# Mutational analysis of a nanobody designed against a MarR family regulator

The starting design was a nanobody (VHH) modelled against a MarR family transcriptional regulator from Actinomycetes.

Target sequence: MNGDAPTSLAVRLRQAEAAIRGRLLPVLVEHGLSMEHWRIVAVVDDHPGIGMSSVAAAAVVPAATLTRHMDKLVELGLVVRHVDPADRRRVVVALSPRGRDLAALLRAEERLAAHPAALEVTGADTHLQVTG

Starting nanobody: QVQLQESGGGLVQAGGSLRLSCAASGSIFNIRVMGWYRQAPGKLRELVAAITTSGTTYYADSVKGRFTISRDNAKNTVYLQMNSLKAEDTAVYYCNAYSRYGRDVSFYWGQGTQVTVSS

Modelled complex:
């Protein structure tokens, strides 16, 4: 929370979502992704080997669209699917190395979007560098 | 450093058209996405349209079918063609450039250009 306690939680959540959308969408557009794709990637990053049946609820995406979204993430080389060795009917997912790199970038931008300063106004305060 | 030069704003009647331009100069090699945000008084700034160097586009739902973004890669210039303008399109429009070199990310902003749609 940003310390402005009089504003309702509902309003603050919409403001935070708008800030996150404003910062993440250009990065997502570069990679052909939506905010729903990002939520799926983030969940898989947090839970490598998660079963497909669990992803929709965890990522807060409609179950009816999950397979289509996951197919695109696999097509883009960000997620790998394979059959669970312990249960051949179970499909599990994990991020590829490229998917992990993208997730790291998006998480860094997401953290900056949540900062109370006007991060989108100045590039100098929002620079992220990886050594070497 | 990237500098963004906007032009094309102004006053137009509802139903009319405007075309915004934004030229990027400076350290432009690493620009990945350019686009347009808008902010009306009392409202949050929103991404209106964006285009990648390969030509992939994004549009906010509120402008789909009426606005078209395009890019001249040789000039590092993007254009926003705004047709069938409505009063709710009145806002300051900001050009934005997203630059990425490895994991080094920068966002650059224009000064903004006013678009006013009158009844």
């Amino acid at each position: 929370m940003n310390g402005d306690a009089p504003t309702s939680l509902a309003v603050r959540l919409r403001q935070a979502e708008a800030a996150i959308r404003g910062r993440l969408l250009p990065v997502l557009v570069e990679h052909g992704l939506s905010m729903e794709h990002w939520r799926i990637v983030a969940v898989v990053d947090d839970h490598p080997g998660i079963g497909m049946s669990s992803v929709a609820a965890a990522a807060v995406v409609p179950a009816a669209t999950l397979t289509r979204h996951m197919d695109k993430l696999v097509e883009l080389g960000l997620v790998v699917r394979h059959v669970d060795p312990a249960d051949r009917r179970r499909v599990v997912v994990a991020l590829s190395p490229r998917g992990r790199d993208l997730a790291a970038l998006l998480r860094a931008e997401e953290r900056l979007a949540a900062h109370p300063a006007a991060l989108e106004v100045t590039g100098a305060d929002t620079h992220l560098q990886v050594t070497g | 450093q990237v500098q963004l030069q906007e032009s094309g704003g102004g006053l137009v009647q509802a139903g009319g058209s405007l075309r915004l331009s934004c030229a990027a100069s400076g350290s432009i090699f690493n620009i990945r996405v350019m686009g347009w945000y808008r902010q009306a008084p009392g409202k949050l700034r929103e991404l209106v349209a964006a285009i990648t160097t390969s030509g992939t586009t994004y549009y906010a739902d509120s402008v789909k079918g009426r606005f078209t973004i395009s890019r001249d890669n040789a000039k590092n210039t993007v254009y926003l063609q705004m047709n069938s303008l409505k009063a709710e399109d009145t806002a300051v429009y900001y050009c934005n450039a997203y630059s990425r070199y490895g994991r080094d990310v920068s966002f650059y902003w224009g000064q903004g250009t006013q678009v006013t749609v009158s009844s």

Numbering runs sequentially along each chain and follows no antibody scheme. The nanobody sat mainly along one target helix. Its R32, V33, Y98 and R100 converged on target E30, while V33, Y98 and F107 covered target P26. From CDR2, T52 and Y58 rested on target V29, and framework residues Y37, L44 and L47 met earlier turns of the helix. CDR3 also reached target D101 through R103 and target E109 through V105.

All structures and effects on binding were predicted by computation, and none was measured. Each variant was built on and compared with the incumbent, the best design up to that point.

## R103D + Y108I

Binder R103 formed a salt bridge with target D101, and binder Y108 grazed target H127. With aspartate and isoleucine in their places, computed binding went down sharply. No reliable pose emerged. Repulsion between the two aspartates is a plausible cause, although Y108I may have contributed.

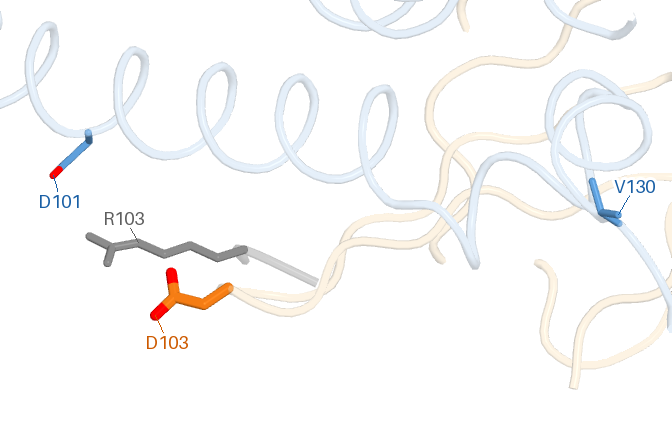
R103D with target D101 and V130, showing the old side chain in gray, the new one in orange and target residues in blue. Throughout, dashed lines are the polar contacts of just the one model drawn; the description keeps to bonds found in a majority of the models.

## R103A + Y108H

The same salt-bridging arginine became alanine, and the peripheral tyrosine became histidine. This pair was predicted to be severely damaging, and the nanobody's placement was uncertain. Alanine carries no charge, so losing the bridge may have been enough, but R103 was never mutated alone.

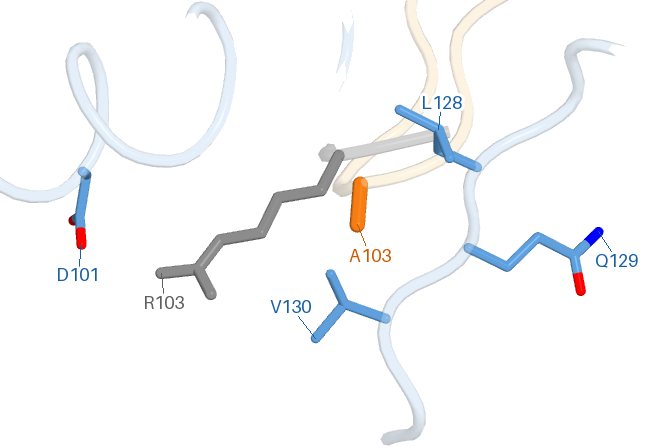
R103A overlaid on the incumbent's pose, with target D101, L128, Q129 and V130.

## Y98G

Binder Y98 lay against target P26, V27 and E30 and hydrogen-bonded to E30. Glycine here sent computed binding far down, leaving no well-defined complex. Removing the side chain probably cost both a broad packing surface and a polar anchor.

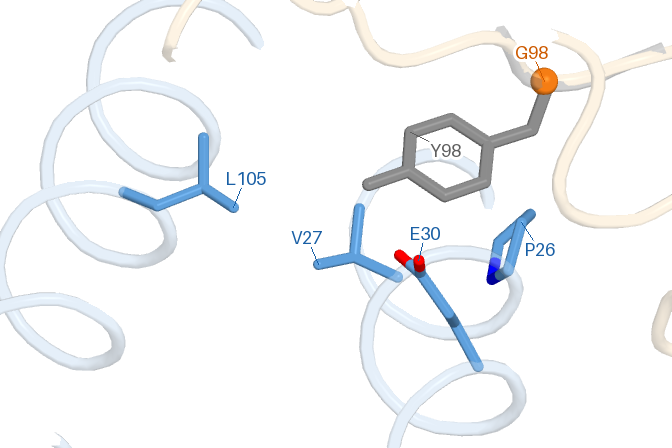
Y98G overlaid on the incumbent's pose, with target P26, V27, E30 and L105.

## R100K + D104N

In CDR3, R100 made a salt bridge to target E30, whereas D104 had no lasting target contact. The mutations were predicted to be highly damaging, and no dependable pose was found. Lysine keeps the charge but may not reproduce arginine's reach and hydrogen-bond geometry. D104N could also have disturbed the loop.

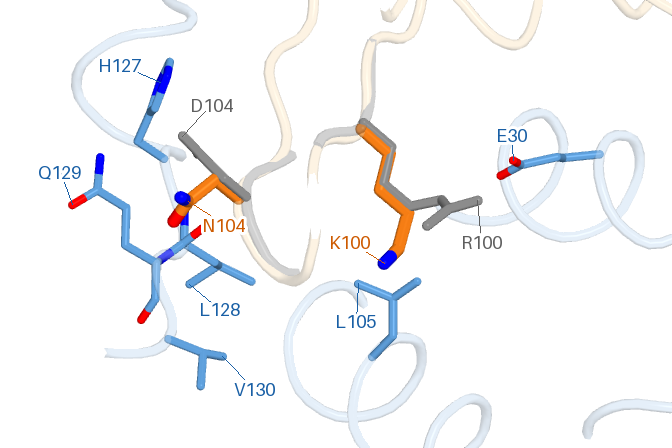
R100K + D104N overlaid on the incumbent's pose, with target E30, L105 and H127 through V130.

## S54E

S54, in CDR2, did not consistently touch the target. With glutamate there, computed binding went up, and the variant became the incumbent. The pose shifted, but E54 found no steady partner either, so direct contacts do not explain the gain.

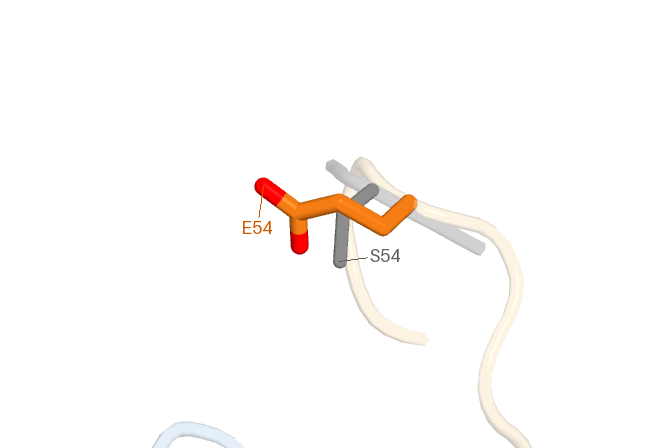
S54E, with no target residue near enough to be drawn.

## T52V + R100K

Binder T52 rested on target V29, and binder R100 paired with target E30. Computed binding went down steeply when they became valine and lysine. The complex could not be modelled with confidence. The recurrence of R100K casts suspicion on lysine, though losing the threonine hydroxyl may also have mattered.

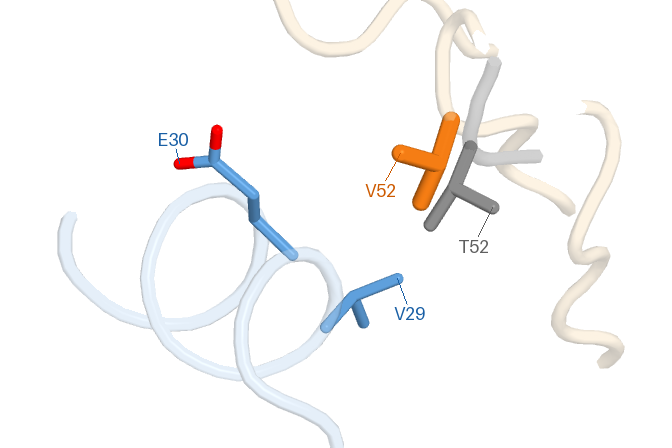
T52V with target V29 and E30.

## N96I

N96, at the base of CDR3, only brushed target P26. Isoleucine was predicted to be very damaging and gave no settled pose. So light a contact hardly explains this, but a branched, nonpolar side chain may have fitted poorly beneath the loop.

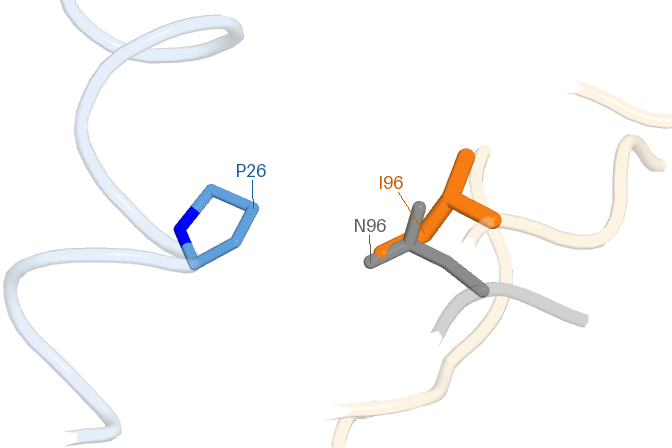
N96I with target P26.

## I28T + R32K

In CDR1, I28 had no regular target contact, while R32 both packed against and salt-bridged target E30 in the incumbent. The pair was predicted to be advantageous and was carried forward with S54E. K32 still leaned on E30, without the salt bridge, and T28 stayed clear of the target. That bridge thus seemed dispensable, but the contacts do not show which mutation helped.

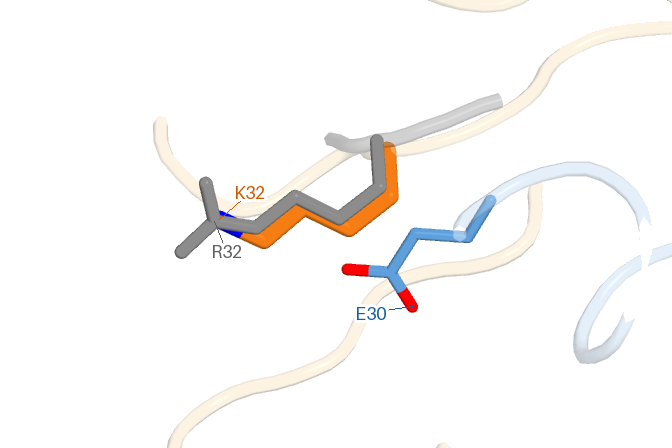
R32K with target E30.

## T52N + T56I

Of these CDR2 threonines, T52 touched target V29 and T56 had no stable partner on the target. Computed binding went up, making this variant the incumbent. In a shifted pose, N52 kept the V29 contact and hydrogen-bonded to the backbone of target V29 and E30. Binder I56 met target G32, and binder A50 settled against V29. The amide probably suited exposed backbone at the helix end, while the target's glycine left room for isoleucine. Neither mutation was tested separately.

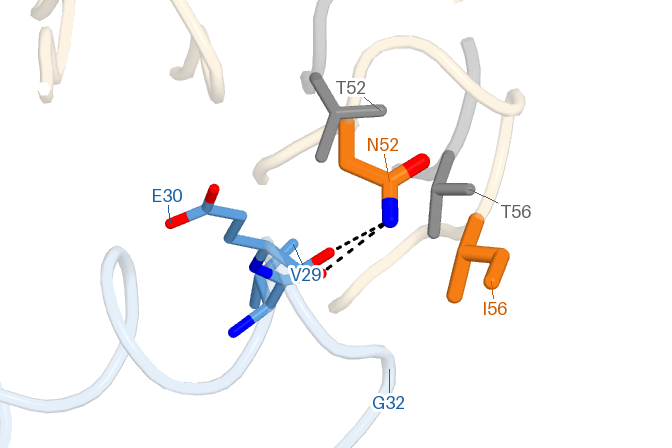
T52N + T56I with target V29, E30 and G32.

## N30H + V105P

Binder N30 lay off the interface, and binder V105 now rested on target L105. Histidine and proline here were predicted to be strongly damaging. H30 remained unengaged, P105 only skimmed target E109, and binder R100 lost its packing against target E30. Proline may have distorted CDR3.

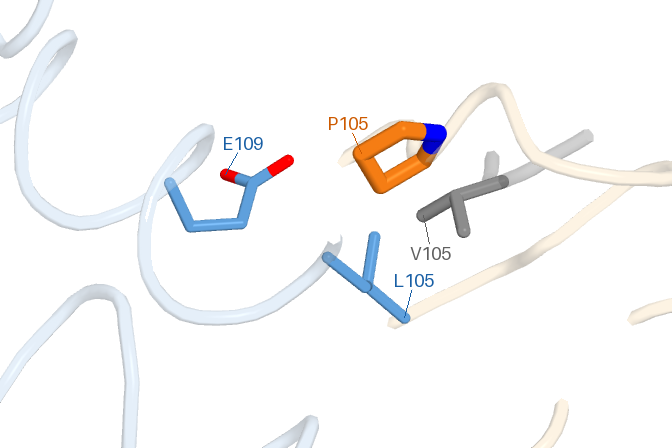
V105P from the double mutant, with target L105 and E109.

## V105P

Binder V105, the partner of target L105, was next changed to proline alone. Computed binding again went far down, so N30H was not needed for the loss. P105 still touched L105, and binder R103 gained packing against target D101, but binder R100 again lost its packing against E30. Proline's constrained backbone probably affected the loop beyond its own site.

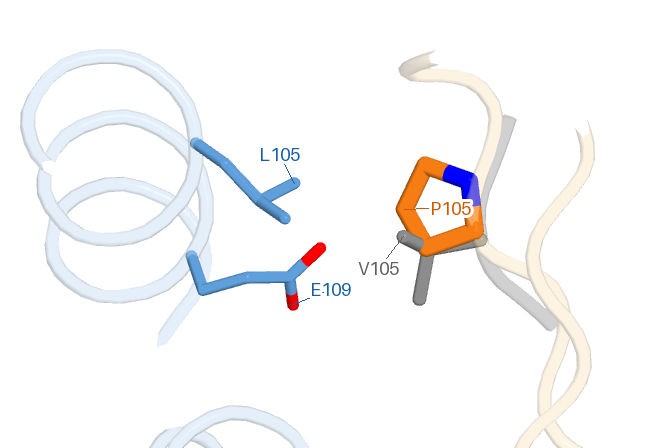
V105P as a single mutation, with target L105 and E109.

## K32F + V105R

Binder K32 lay against target E30, and binder V105 against target L105. The combination was predicted to be severely damaging, with no trustworthy pose. An aromatic ring beside a carboxylate and a long, charged side chain beside leucine are both plausible mismatches.

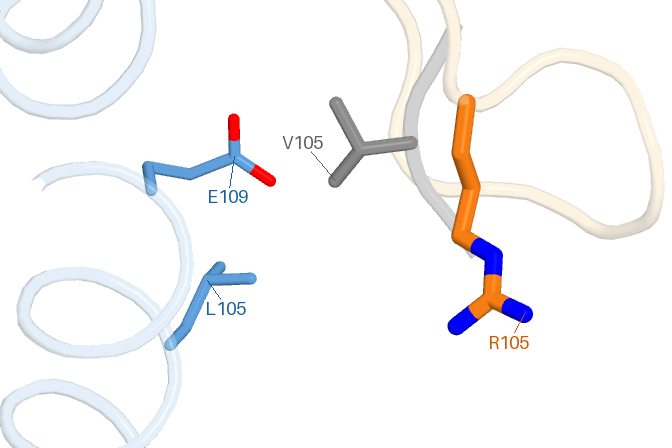
V105R overlaid on the incumbent's pose, with target L105 and E109.

## V33L + Y98V

Binder V33 contacted target P26, V29 and E30, while binder Y98 covered P26, V27 and E30 and hydrogen-bonded to the last. Computed binding went down heavily, and the binding mode was unresolved. As with glycine, losing the tyrosine ring and hydroxyl was a likely cause, though leucine may also have crowded the helix.

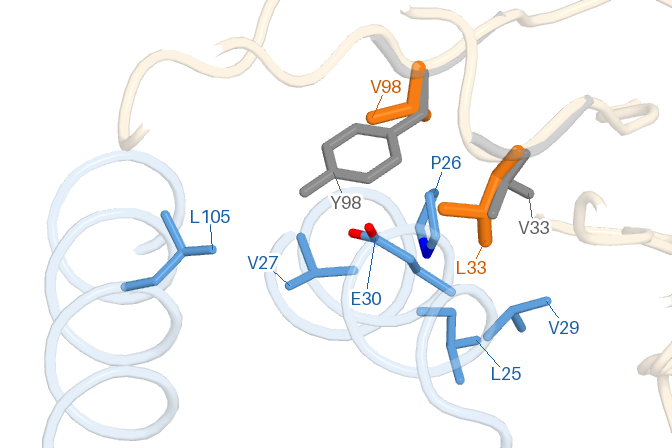
V33L + Y98V overlaid on the incumbent's pose, with target L25, P26, V27, V29, E30 and L105.

## Y101R

Y101, in CDR3, made no persistent contact with the target. Arginine was predicted to be tolerated, with computed binding about level, and the incumbent was retained. The pose moved, but R101 likewise found no partner, which may explain the indifference.

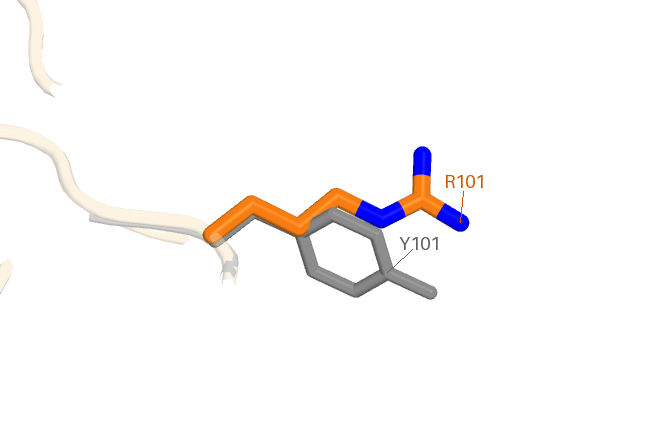
Y101R, with no target residue near enough to be drawn.

## K32L

Binder K32, which leaned on target E30, became leucine. Computed binding went down, though less than in the earlier losses. L32 still touched E30, but the pose shifted and binder R100 no longer packed against that glutamate. A flexible, positive side chain probably suited the acidic neighbor better, even without a salt bridge.

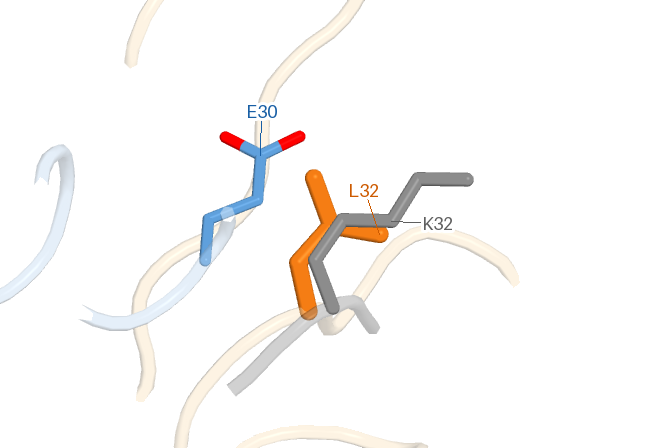
K32L with target E30.

## N52L

Binder N52 touched target V29 and bonded to the backbone of V29 and E30. Leucine was predicted to be highly damaging, and the nanobody could not be placed reliably. Similar in size but lacking an amide, leucine most likely forfeited those hydrogen bonds.

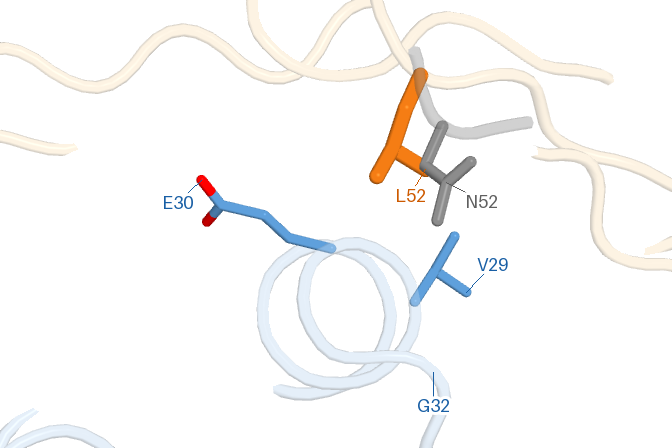
N52L with target V29, E30 and G32.

## A50Y + N52D

Binder A50 and N52 both contacted target V29, with N52 also supplying the backbone hydrogen bonds. Computed binding went down markedly, and no convincing pose remained. Tyrosine may have been too bulky, while aspartate lacks the amide donor and would bring negative charge near target E30. Either could account for this large loss.

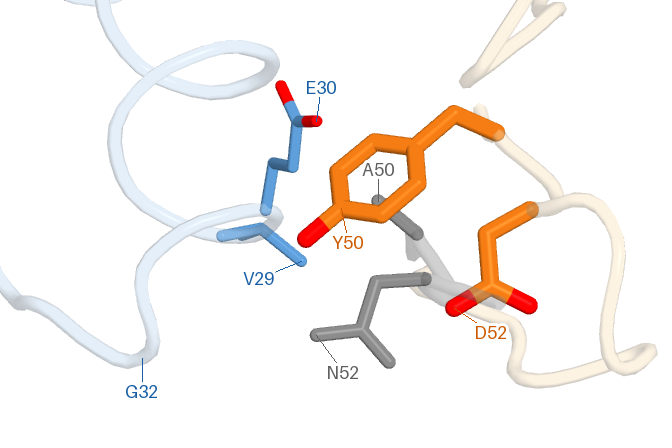
A50Y + N52D with target V29, E30 and G32.

## I28T + R32K + T52N + S54E + T56I

The best design was the incumbent established by T52N + T56I, which also carried S54E and I28T + R32K. Its computed binding was far above that of the start, and its interface was predicted with confidence.

Final nanobody: QVQLQESGGGLVQAGGSLRLSCAASGSTFNIKVMGWYRQAPGKLRELVAAINTEGITYYADSVKGRFTISRDNAKNTVYLQMNSLKAEDTAVYYCNAYSRYGRDVSFYWGQGTQVTVSS

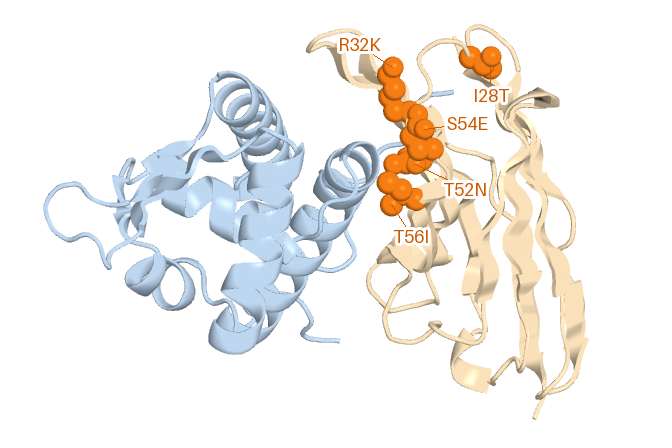
The whole final complex, with the target in pale blue, the binder in pale orange and side chains that differ from the start as orange spheres.

## What the predictions favored

The predictions favored a binder that covers target P26 and V29 with nonpolar surface and surrounds target E30 with positive or hydrogen-bonding groups. On the binder, that meant valine at 33, tyrosine at 98, arginine at 100 and lysine in preference to leucine at 32. At the helix end, the favored arrangement combined a small A50, an N52 amide bonded to the target backbone and a hydrophobic I56 against target G32.

On the other flank, the best design kept positive R103 opposite target D101 and nonpolar V105 against target L105. Binder Y37, L44, L47, Y58 and F107 completed the interface but were never varied. Glutamate at binder position 54 was favored without an evident contact.

The predictions argued most directly against stripping the side chain from binder Y98, placing leucine at 52 or isoleucine at 96, and introducing proline at 105. Replacing R100 or R103, enlarging A50 and making position 52 acidic also looked unfavorable, though that evidence came only from paired mutations.